# Fitting an antibody Fv to a Plesiomonas surface adhesin

A tyrosine, ringed by five light-chain side chains, marks the site where this antibody Fv meets its target, a surface-adhesin E family protein from Plesiomonas. Every structure and effect on binding here is computed, not measured.

Target sequence: MSVFTLLTLMVSISAQAAEETWKPLGSTADGQVYVDTMTATTDDQGITHAQVRLDYVSPTEIGTLLLVGQQSQVRLDCAQKQSATDRISVTQQDGKRFIMASYEAAPFEQIPAGSANALLMSELCSRAM

Starting Fv: VH: QVQLVQSGAEVKKPGASVKVSCKASGYTSDDYQINWMRQAPGQGLEWMGWILAIGGYKTYADKFQGRVTFTLDTSISTAYMELSRLRSDDTAVYYCARYDFVGGGGSVYWGQGTLVTVSS VL: DVVMTQSPLSLPVTLGQPASISCRSSQSLLDFFGLTDLHWYLQKPGQSPQLLIYLISQRASGVPDRFSGSGSGTDFTLKISRVEAEDVGVYYCMQYSMGLATFGQGTKLEIK

Here is the predicted structure of the unmutated complex.
């Protein structure tokens, strides 16, 4: 087996090793909310990083897109009860997914009551019960 | 570095069409958005719409709906904006701007602008 | 449609002094995705516009820290702590909501 073949196999295995495990968090007016438990982490500044999925109650029109859901990369500041959304991907009605917004460091904002991020905060900021 | 180079200035008569190209060079990704803007002489910026590289999804501002078409040839990293039924008040500098989703926030690349003059 | 209103439209400033530009939207800019998509652009004389501030307050790459943005809801502000000669140009706020963008009218900053 050549060095080139080994490198290709190792890259393929690495790229396919990660799996998402979606834990349901409940519903909002906008739809059903999930968190990816496989990738949720808390950094040494106490900021929790997570991916949040929202499956919409009904399709939403944005331009020529008909969207059925979104996934968001979110940072939570549990102490300040704030969140920042750094990346949003959306799922089109035909099942294709696209990045709609991506920012290096979005500012923290207050978490609206009844929102998907309120459910996320309830799950990830209260786990030490 | 990503650079956007637009096609050269054009002079058109009312009723004609114009097609402006916007070619990206340098490192590029396949997951990006191209926005089109224009600026009439001495006036502010006006947004015309966008096209997504993946899927070819697009949105036109209401003002241009029915007269503007965005297309993209990913094989040559070139976006196109075609504006039809030109009027004298379509005289403007037309800009493309590219936002790469993979490269992170704060990096938006603008073309140099294309002057389109519509005169009788 | 969201209307973006800037003030002032003309801003003469003495070198080294602070400058402040207001941008007001006709409705809240919190979009469907949960982002407040309010951005600032600078167009220097004879140049293409360049991104200055994104998401209210985040400086784009290479933008000096004398530029800062703030605001929430419908009221947003761009500040320059000490104006330099290279800051001359037209400043635009821009919103991006529900797949649609709108620019403010522009604020022309000049050295007096």
């Amino acid at each position: 087996m050549s060095v080139f073949t080994l490198l290709t196999l190792m890259v393929s295995i690495s790229a396919q090793a990660a799996e998402e495990t979606w834990k349901p968090l409940g519903s909002t007016a906008d739809g059903q909310v999930y968190v990816d438990t496989m990738t949720a982490t808390t950094d040494d500044q106490g900021i929790t990083h997570a991916q949040v999925r929202l499956d919409y109650v009904s399709p939403t029109e944005i331009g020529t897109l008909l969207l059925v859901g979104q996934q968001s990369q979110v940072r939570l500041d549990c102490a300040q009860k704030q969140s920042a959304t750094d990346r949003i991907s959306v799922t089109q009605q035909d099942g294709k997914r696209f990045i709609m917004a991506s920012y290096e460091a979005a500012p923290f904002e207050q978490i609206p009551a009844g929102s998907a991020n309120a459910l996320l905060m309830s799950e990830l900021c209260s786990r030490a019960m | 570095q990503v650079q956007l180079v637009q096609s050269g200035a054009e002079v058109k008569k009312p009723g004609a069409s114009v097609k402006v190209s916007c070619k990206a060079s340098g490192y590029t990704s396949d997951d990006y958005q191209i926005n089109w803007m224009r600026q009439a002489p001495g006036q502010g910026l006006e947004w015309m719409g966008w096209i997504l590289a993946i899927g070819g999804y697009k949105t036109y501002a209401d003002k241009f709906q029915g007269r503007v078409t965005f297309t993209l040839d990913t094989s040559i990293s070139t976006a196109y904006m075609e504006l039809s039924r030109l009027r004298s008040d379509d005289t403007a500098v037309y800009y493309c701007a590219r936002y790469d989703f993979v490269g992170g926030g704060g990096s938006v690349y603008w073309g140099q602008g294309t002057l389109v003059t519509v005169s009788s | 449609d969201v209307v973006m209103t800037q003030s002032p439209l003309s801003l003469p400033v003495t070198l080294g002094q602070p400058a402040s530009i207001s941008c007001r939207s006709s409705q809240s800019l919190l979009d469907f995705f949960g982002l407040t998509d309010l951005h600032w652009y600078l167009q220097k004389p004879g140049q293409s516009p360049q991104l200055l501030i994104y998401l209210i307050s985040q400086r784009a790459s290479g933008v000096p820290d004398r530029f800062s943005g703030s605001g929430s809801g419908t009221d947003f502000t761009l500040k320059i702590s000490r104006v330099e000669a290279e800051d001359v140009g037209v400043y635009y706020c821009m919103q991006y909501s529900m797949g649609l963008a709108t620019f403010g009218q522009g604020t022309k900053l000049e050295i007096k």

Numbering runs sequentially along each chain, without an antibody numbering scheme. Binder residues are marked heavy or light, and all others belong to the target, including that tyrosine, Y103. Each mutant is made from the running best, initially the starting Fv, and compared with it.

## 1. Heavy G105R

Heavy G105 in CDR-H3 grazes target S102, Y103 and E104. What does arginine do here?

Predicted binding is essentially unchanged, and the substitution is dropped. Despite the nearby acidic E104, the arginine finds no lasting partner.

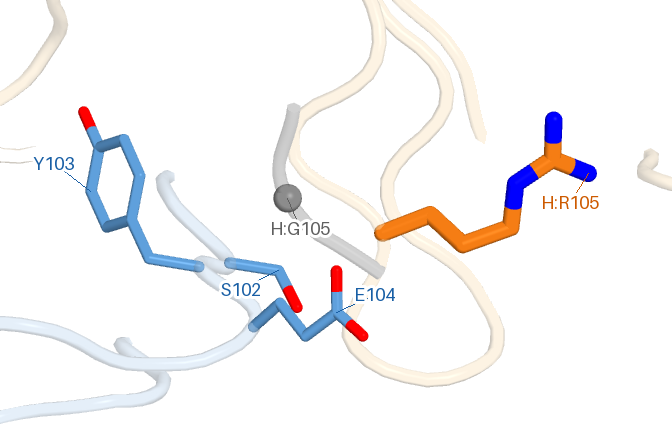
Heavy G105R beside target S102, Y103 and E104, with the old residue gray, the new one orange and the target blue. In every panel, a dashed line is a polar contact in that particular model; only those that persist from model to model count as bonds in the text.

## 2. Heavy I54Q

Heavy I54 in CDR-H2 has no consistent contact with the target. Does glutamine make a difference?

Predicted binding stays about level, so the starting Fv remains the running best. The glutamine reaches target F98, but that contact apparently adds little.

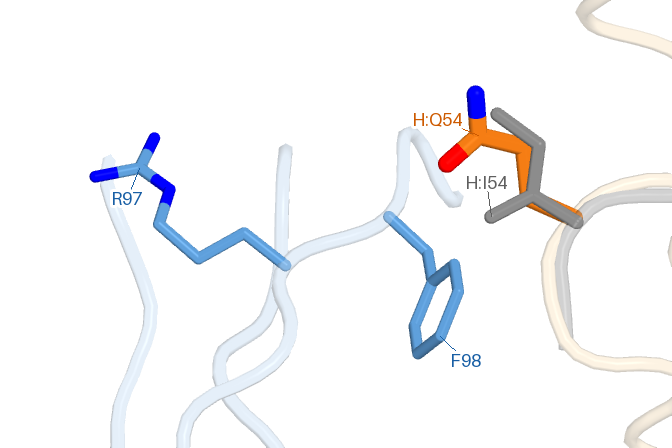
Heavy I54Q near target R97 and F98.

## 3. Heavy Y57P and G105D

Heavy Y57 in CDR-H2 lies against target L65, Q92 and F98, while heavy G105 skims S102 to E104. What follows from proline and aspartate, respectively?

Predicted binding is improved, and this mutant becomes the running best. The proline keeps only F98, heavy W50 now meets L65, and the aspartate just brushes E104. A compact proline may let CDR-H2 settle against the hydrophobic patch, but neither substitution is tested alone.

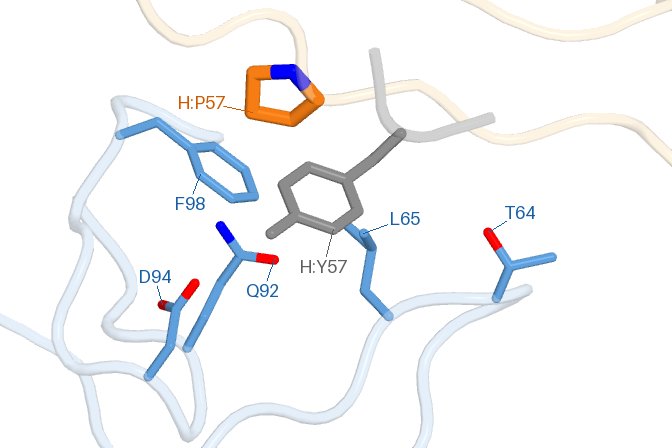
Heavy Y57P among target T64, L65, Q92, D94 and F98.

## 4. Heavy F101N

Heavy F101 in CDR-H3 covers target I99 through S102, and its backbone hydrogen-bonds to R87 and S102. How does asparagine compare?

The substitution is expected to hurt and is set aside. Asparagine makes only glancing contact with I99, M100 and S102, suggesting that this largely nonpolar stretch of strand prefers a broad ring.

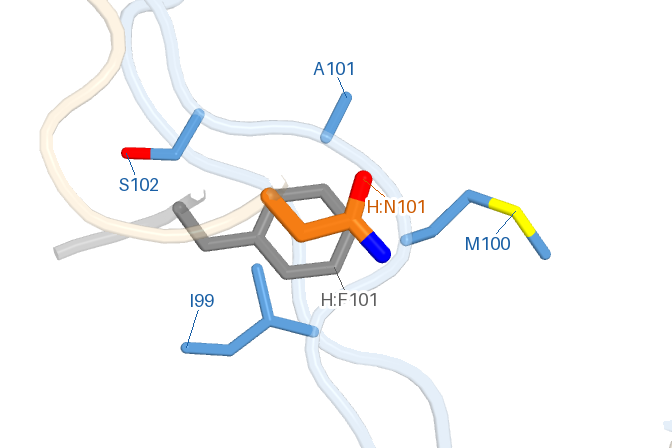
Heavy F101N along target I99, M100, A101 and S102.

## 5. Heavy P57L and light L100M

Heavy P57 rests on target F98, and light L100 in CDR-L3 on I62. What if they become leucine and methionine?

Predicted binding is much weaker, and neither is kept. The leucine touches Q92 as well as F98, the methionine trades I62 for G63, and light H39 loses Y103. Poorer packing at I62 and Y103 may be responsible, though the two substitutions cannot be separated.

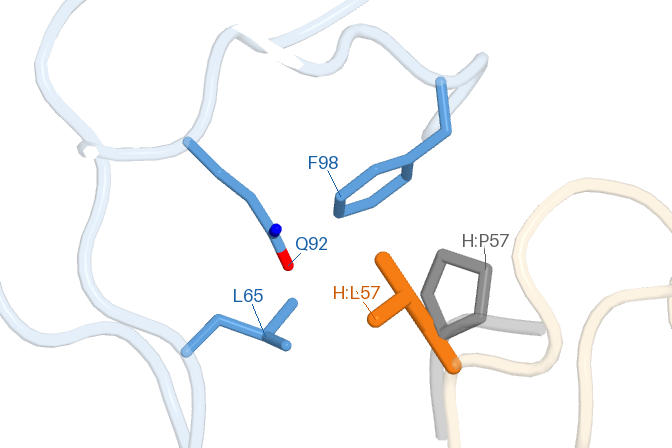
Heavy P57L beside target L65, Q92 and F98.

## 6. Heavy P57H and Y99F

Heavy P57 contacts target F98, while heavy Y99 in CDR-H3 touches S102 and hydrogen-bonds to its backbone. How do histidine and phenylalanine fare in their places?

Predicted binding is reduced, so the running best stands. The pose shifts, and the histidine leaves F98 to touch L65 and hydrogen-bond with T64 and Q92. The phenylalanine, lacking tyrosine's hydroxyl, holds no stable contact. The new bonds apparently fail to repay the losses.

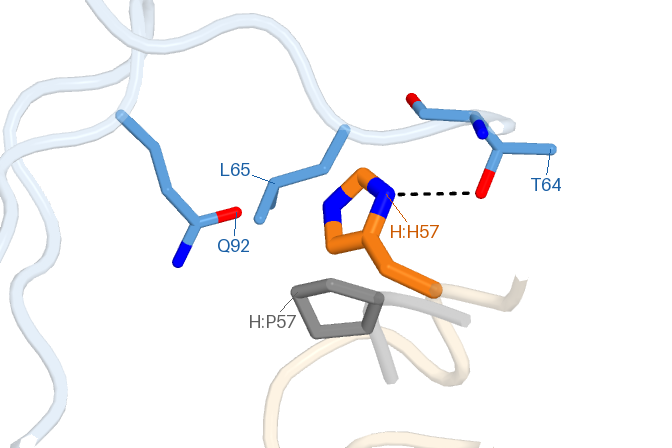
Heavy P57H near target T64, L65 and Q92, with the old binder overlaid on the new pose.

## 7. Light F33N

Light F33 in CDR-L1 sits against hydrophobic target residues I62, I88, V90 and M100. What happens with asparagine instead?

Predicted binding is stronger, making this the running best. The asparagine keeps I88 and hydrogen-bonds to Q70, while its backbone bonds to T85 and N117. Light L30 also gains E109, although light F32 loses Y56 and heavy F101 loses M100 and A101. The smaller, polar side chain probably lets the loop engage the polar groups bordering this greasy patch.

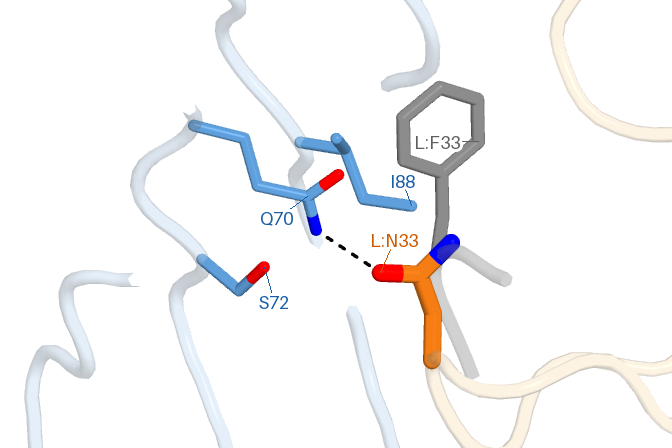
Light F33N near target Q70, S72 and I88, with the old binder overlaid on the new pose.

## 8. Heavy F101G and light N33F

Heavy F101 now lies on target I99 and S102, and light N33 bonds to Q70, T85 and N117. What comes of glycine at the first and a return to phenylalanine at the second?

Predicted binding falls sharply, and the pair is discarded. The glycine hardly reaches S102. The phenylalanine nestles against Q70, I88, V90 and M100 but forms none of those hydrogen bonds. Both losses plausibly matter, in line with mutants 4 and 7.

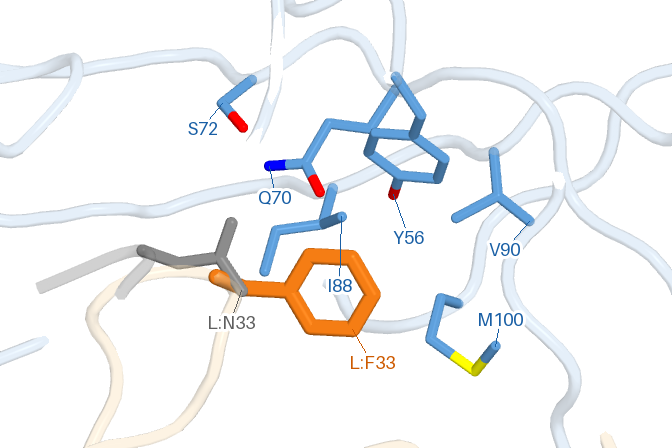
Light N33F among target Y56, Q70, S72, I88, V90 and M100.

## 9. Heavy Y99D and F101L

Heavy Y99 bonds to the backbone of target S102, and heavy F101 touches I99 and S102. What do aspartate and leucine bring?

Together they are expected to hurt, and both rings stay. In a shifted pose, the aspartate has no regular partner and the leucine only skims R87, I99 and S102. The shorter side chains seem to reach the strand poorly, though their separate costs are unknown.

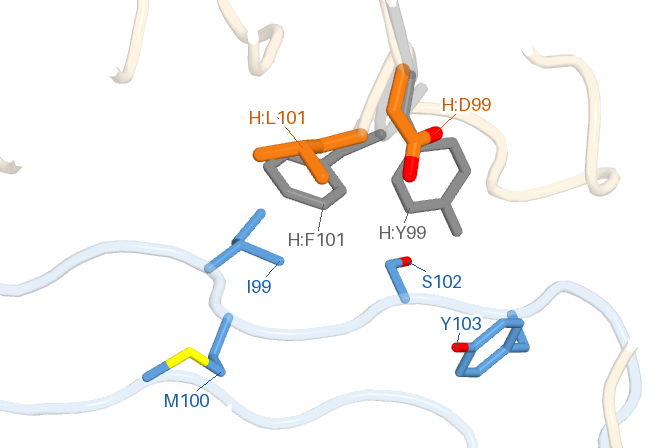
Heavy F101L and Y99D beside target I99, M100, S102 and Y103.

## 10. Light N33V and L100F

Light N33 bonds to target Q70, T85 and N117 and touches I88, while light L100 meets I62 and G63. How does a valine and phenylalanine pair perform?

Predicted binding is greatly reduced, leaving the running best in place. Valine retains only the backbone bond to N117, whereas phenylalanine keeps the leucine's partners. The lost polar network is a likely cause, but the bulkier ring may contribute.

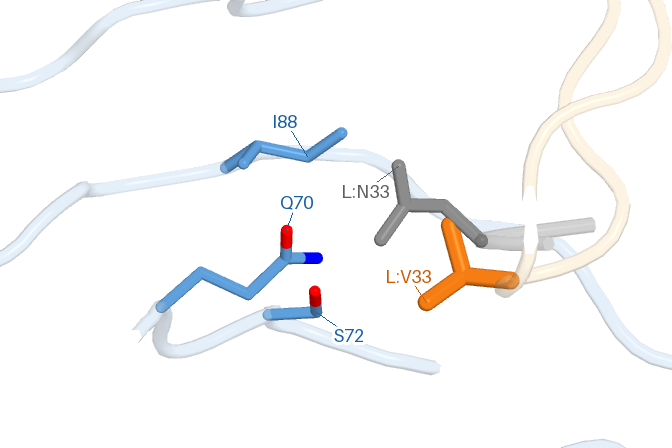
Light N33V near target Q70, S72 and I88.

## 11. Light L35F

Light L35 in CDR-L1 leans on target Y103. What is the effect of phenylalanine?

Predicted binding is weaker, so leucine stays. The ring keeps Y103 and adds T85 and I88, but light D37 loses its packing against Y103, light L30 leaves E109, and heavy T59 loses its bond to the T64 backbone. The extra bulk may nudge other contacts out of place.

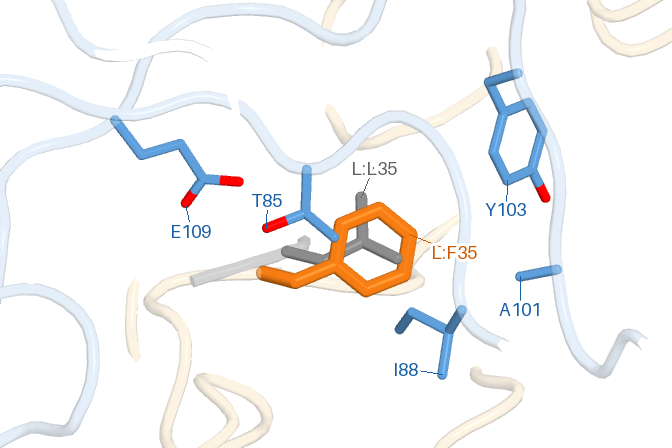
Light L35F among target T85, I88, A101, Y103 and E109.

## 12. Light L30Q

Light L30 in CDR-L1 lies across target E109 and P112. How does glutamine do there?

It is expected to hurt and is not carried forward. Glutamine exchanges both contacts for a hydrogen bond to the Q110 backbone, and light N33 loses I88. Nonpolar packing against the proline and the glutamate's carbon chain appears worth more than that bond.

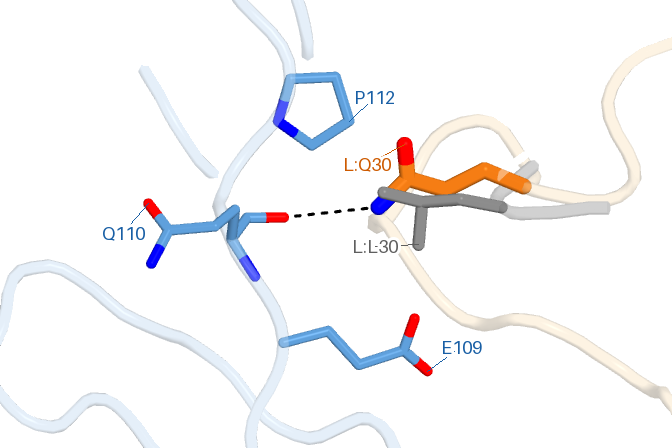
Light L30Q beside target E109, Q110 and P112.

## 13. Light G34Y and M98D

Light G34 in CDR-L1 brushes target T85, E109, P112 and N117, and light M98 in CDR-L3 rests on I62. What if they become tyrosine and aspartate?

The mutant's predicted binding is far weaker, and it is dropped. Tyrosine lies along S115 to N117 and bonds to the A116 backbone, but light N33 loses its bond to N117. Aspartate scarcely meets I62. Crowding in CDR-L1, a charge beside a hydrophobic residue, or both could explain the fall.

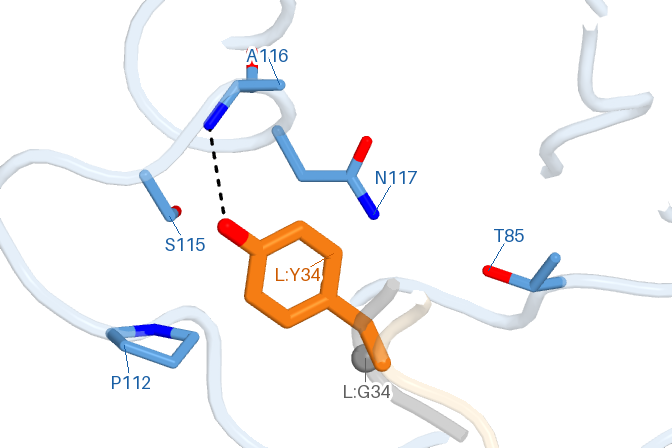
Light G34Y among target T85, P112, S115, A116 and N117.

## 14. Light T36K

Light T36 in CDR-L1 hydrogen-bonds to target E109 through both side chain and backbone. What does lysine do beside this acid?

Predicted binding is reduced, and threonine stays. Lysine forms no salt bridge or other lasting contact, and light L30 loses E109 and P112. A short, well-placed hydroxyl seems to suit E109 better than a long, flexible cation.

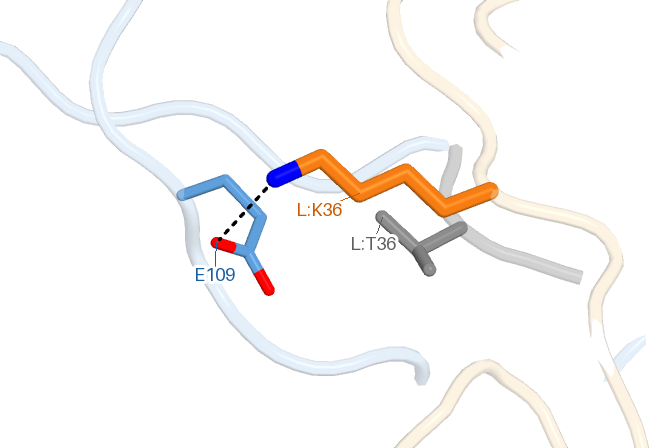
Light T36K beside target E109.

## What the predictions favor

The best design overall is mutant 7, carrying heavy Y57P, heavy G105D and light F33N. Its predicted binding is much stronger than that of the starting Fv, and its interface is modelled with confidence.

Final Fv: VH: QVQLVQSGAEVKKPGASVKVSCKASGYTSDDYQINWMRQAPGQGLEWMGWILAIGGPKTYADKFQGRVTFTLDTSISTAYMELSRLRSDDTAVYYCARYDFVGGDGSVYWGQGTLVTVSS VL: DVVMTQSPLSLPVTLGQPASISCRSSQSLLDFNGLTDLHWYLQKPGQSPQLLIYLISQRASGVPDRFSGSGSGTDFTLKISRVEAEDVGVYYCMQYSMGLATFGQGTKLEIK

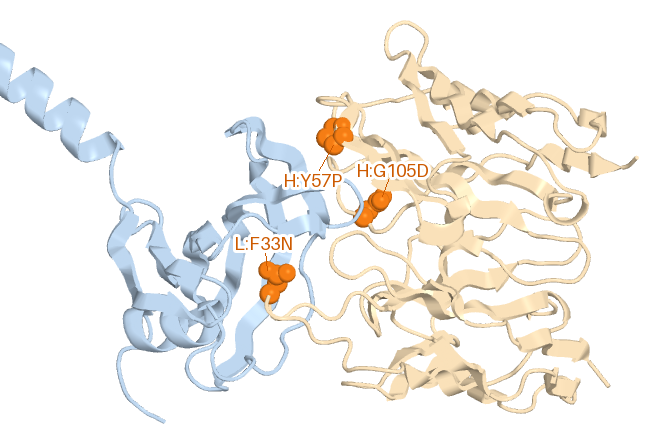
The final complex, with the target pale blue, the binder pale orange and the side chains that differ from the start as orange spheres.

On the light chain, the predictions favor a closely fitted CDR-L1: a small polar amide at light 33 for target Q70, leucine at light 30 for E109 and P112, and threonine at light 36 for E109. Light L35, D37, H39, Y54 and L55 enclose Y103, though only light L35 is varied. Nonpolar light M98 and L100 cover I62.

On the heavy chain, they favor an aromatic ring at heavy 101 against I99 and S102. Tyrosine at heavy 99, bonding to the S102 backbone, and proline at heavy 57, against F98, also look preferable, on the evidence of paired substitutions only. Heavy T59's bond to T64 may be worth guarding, since several mutants with weaker predicted binding lose it.

The predictions discourage shrinking the CDR-H3 rings at heavy 99 and 101, making light 33 hydrophobic, enlarging light 35 or possibly light 34, and replacing a fitted hydrogen bond with a long charged side chain. On this target, a new contact seems worthwhile only if it outweighs those it displaces.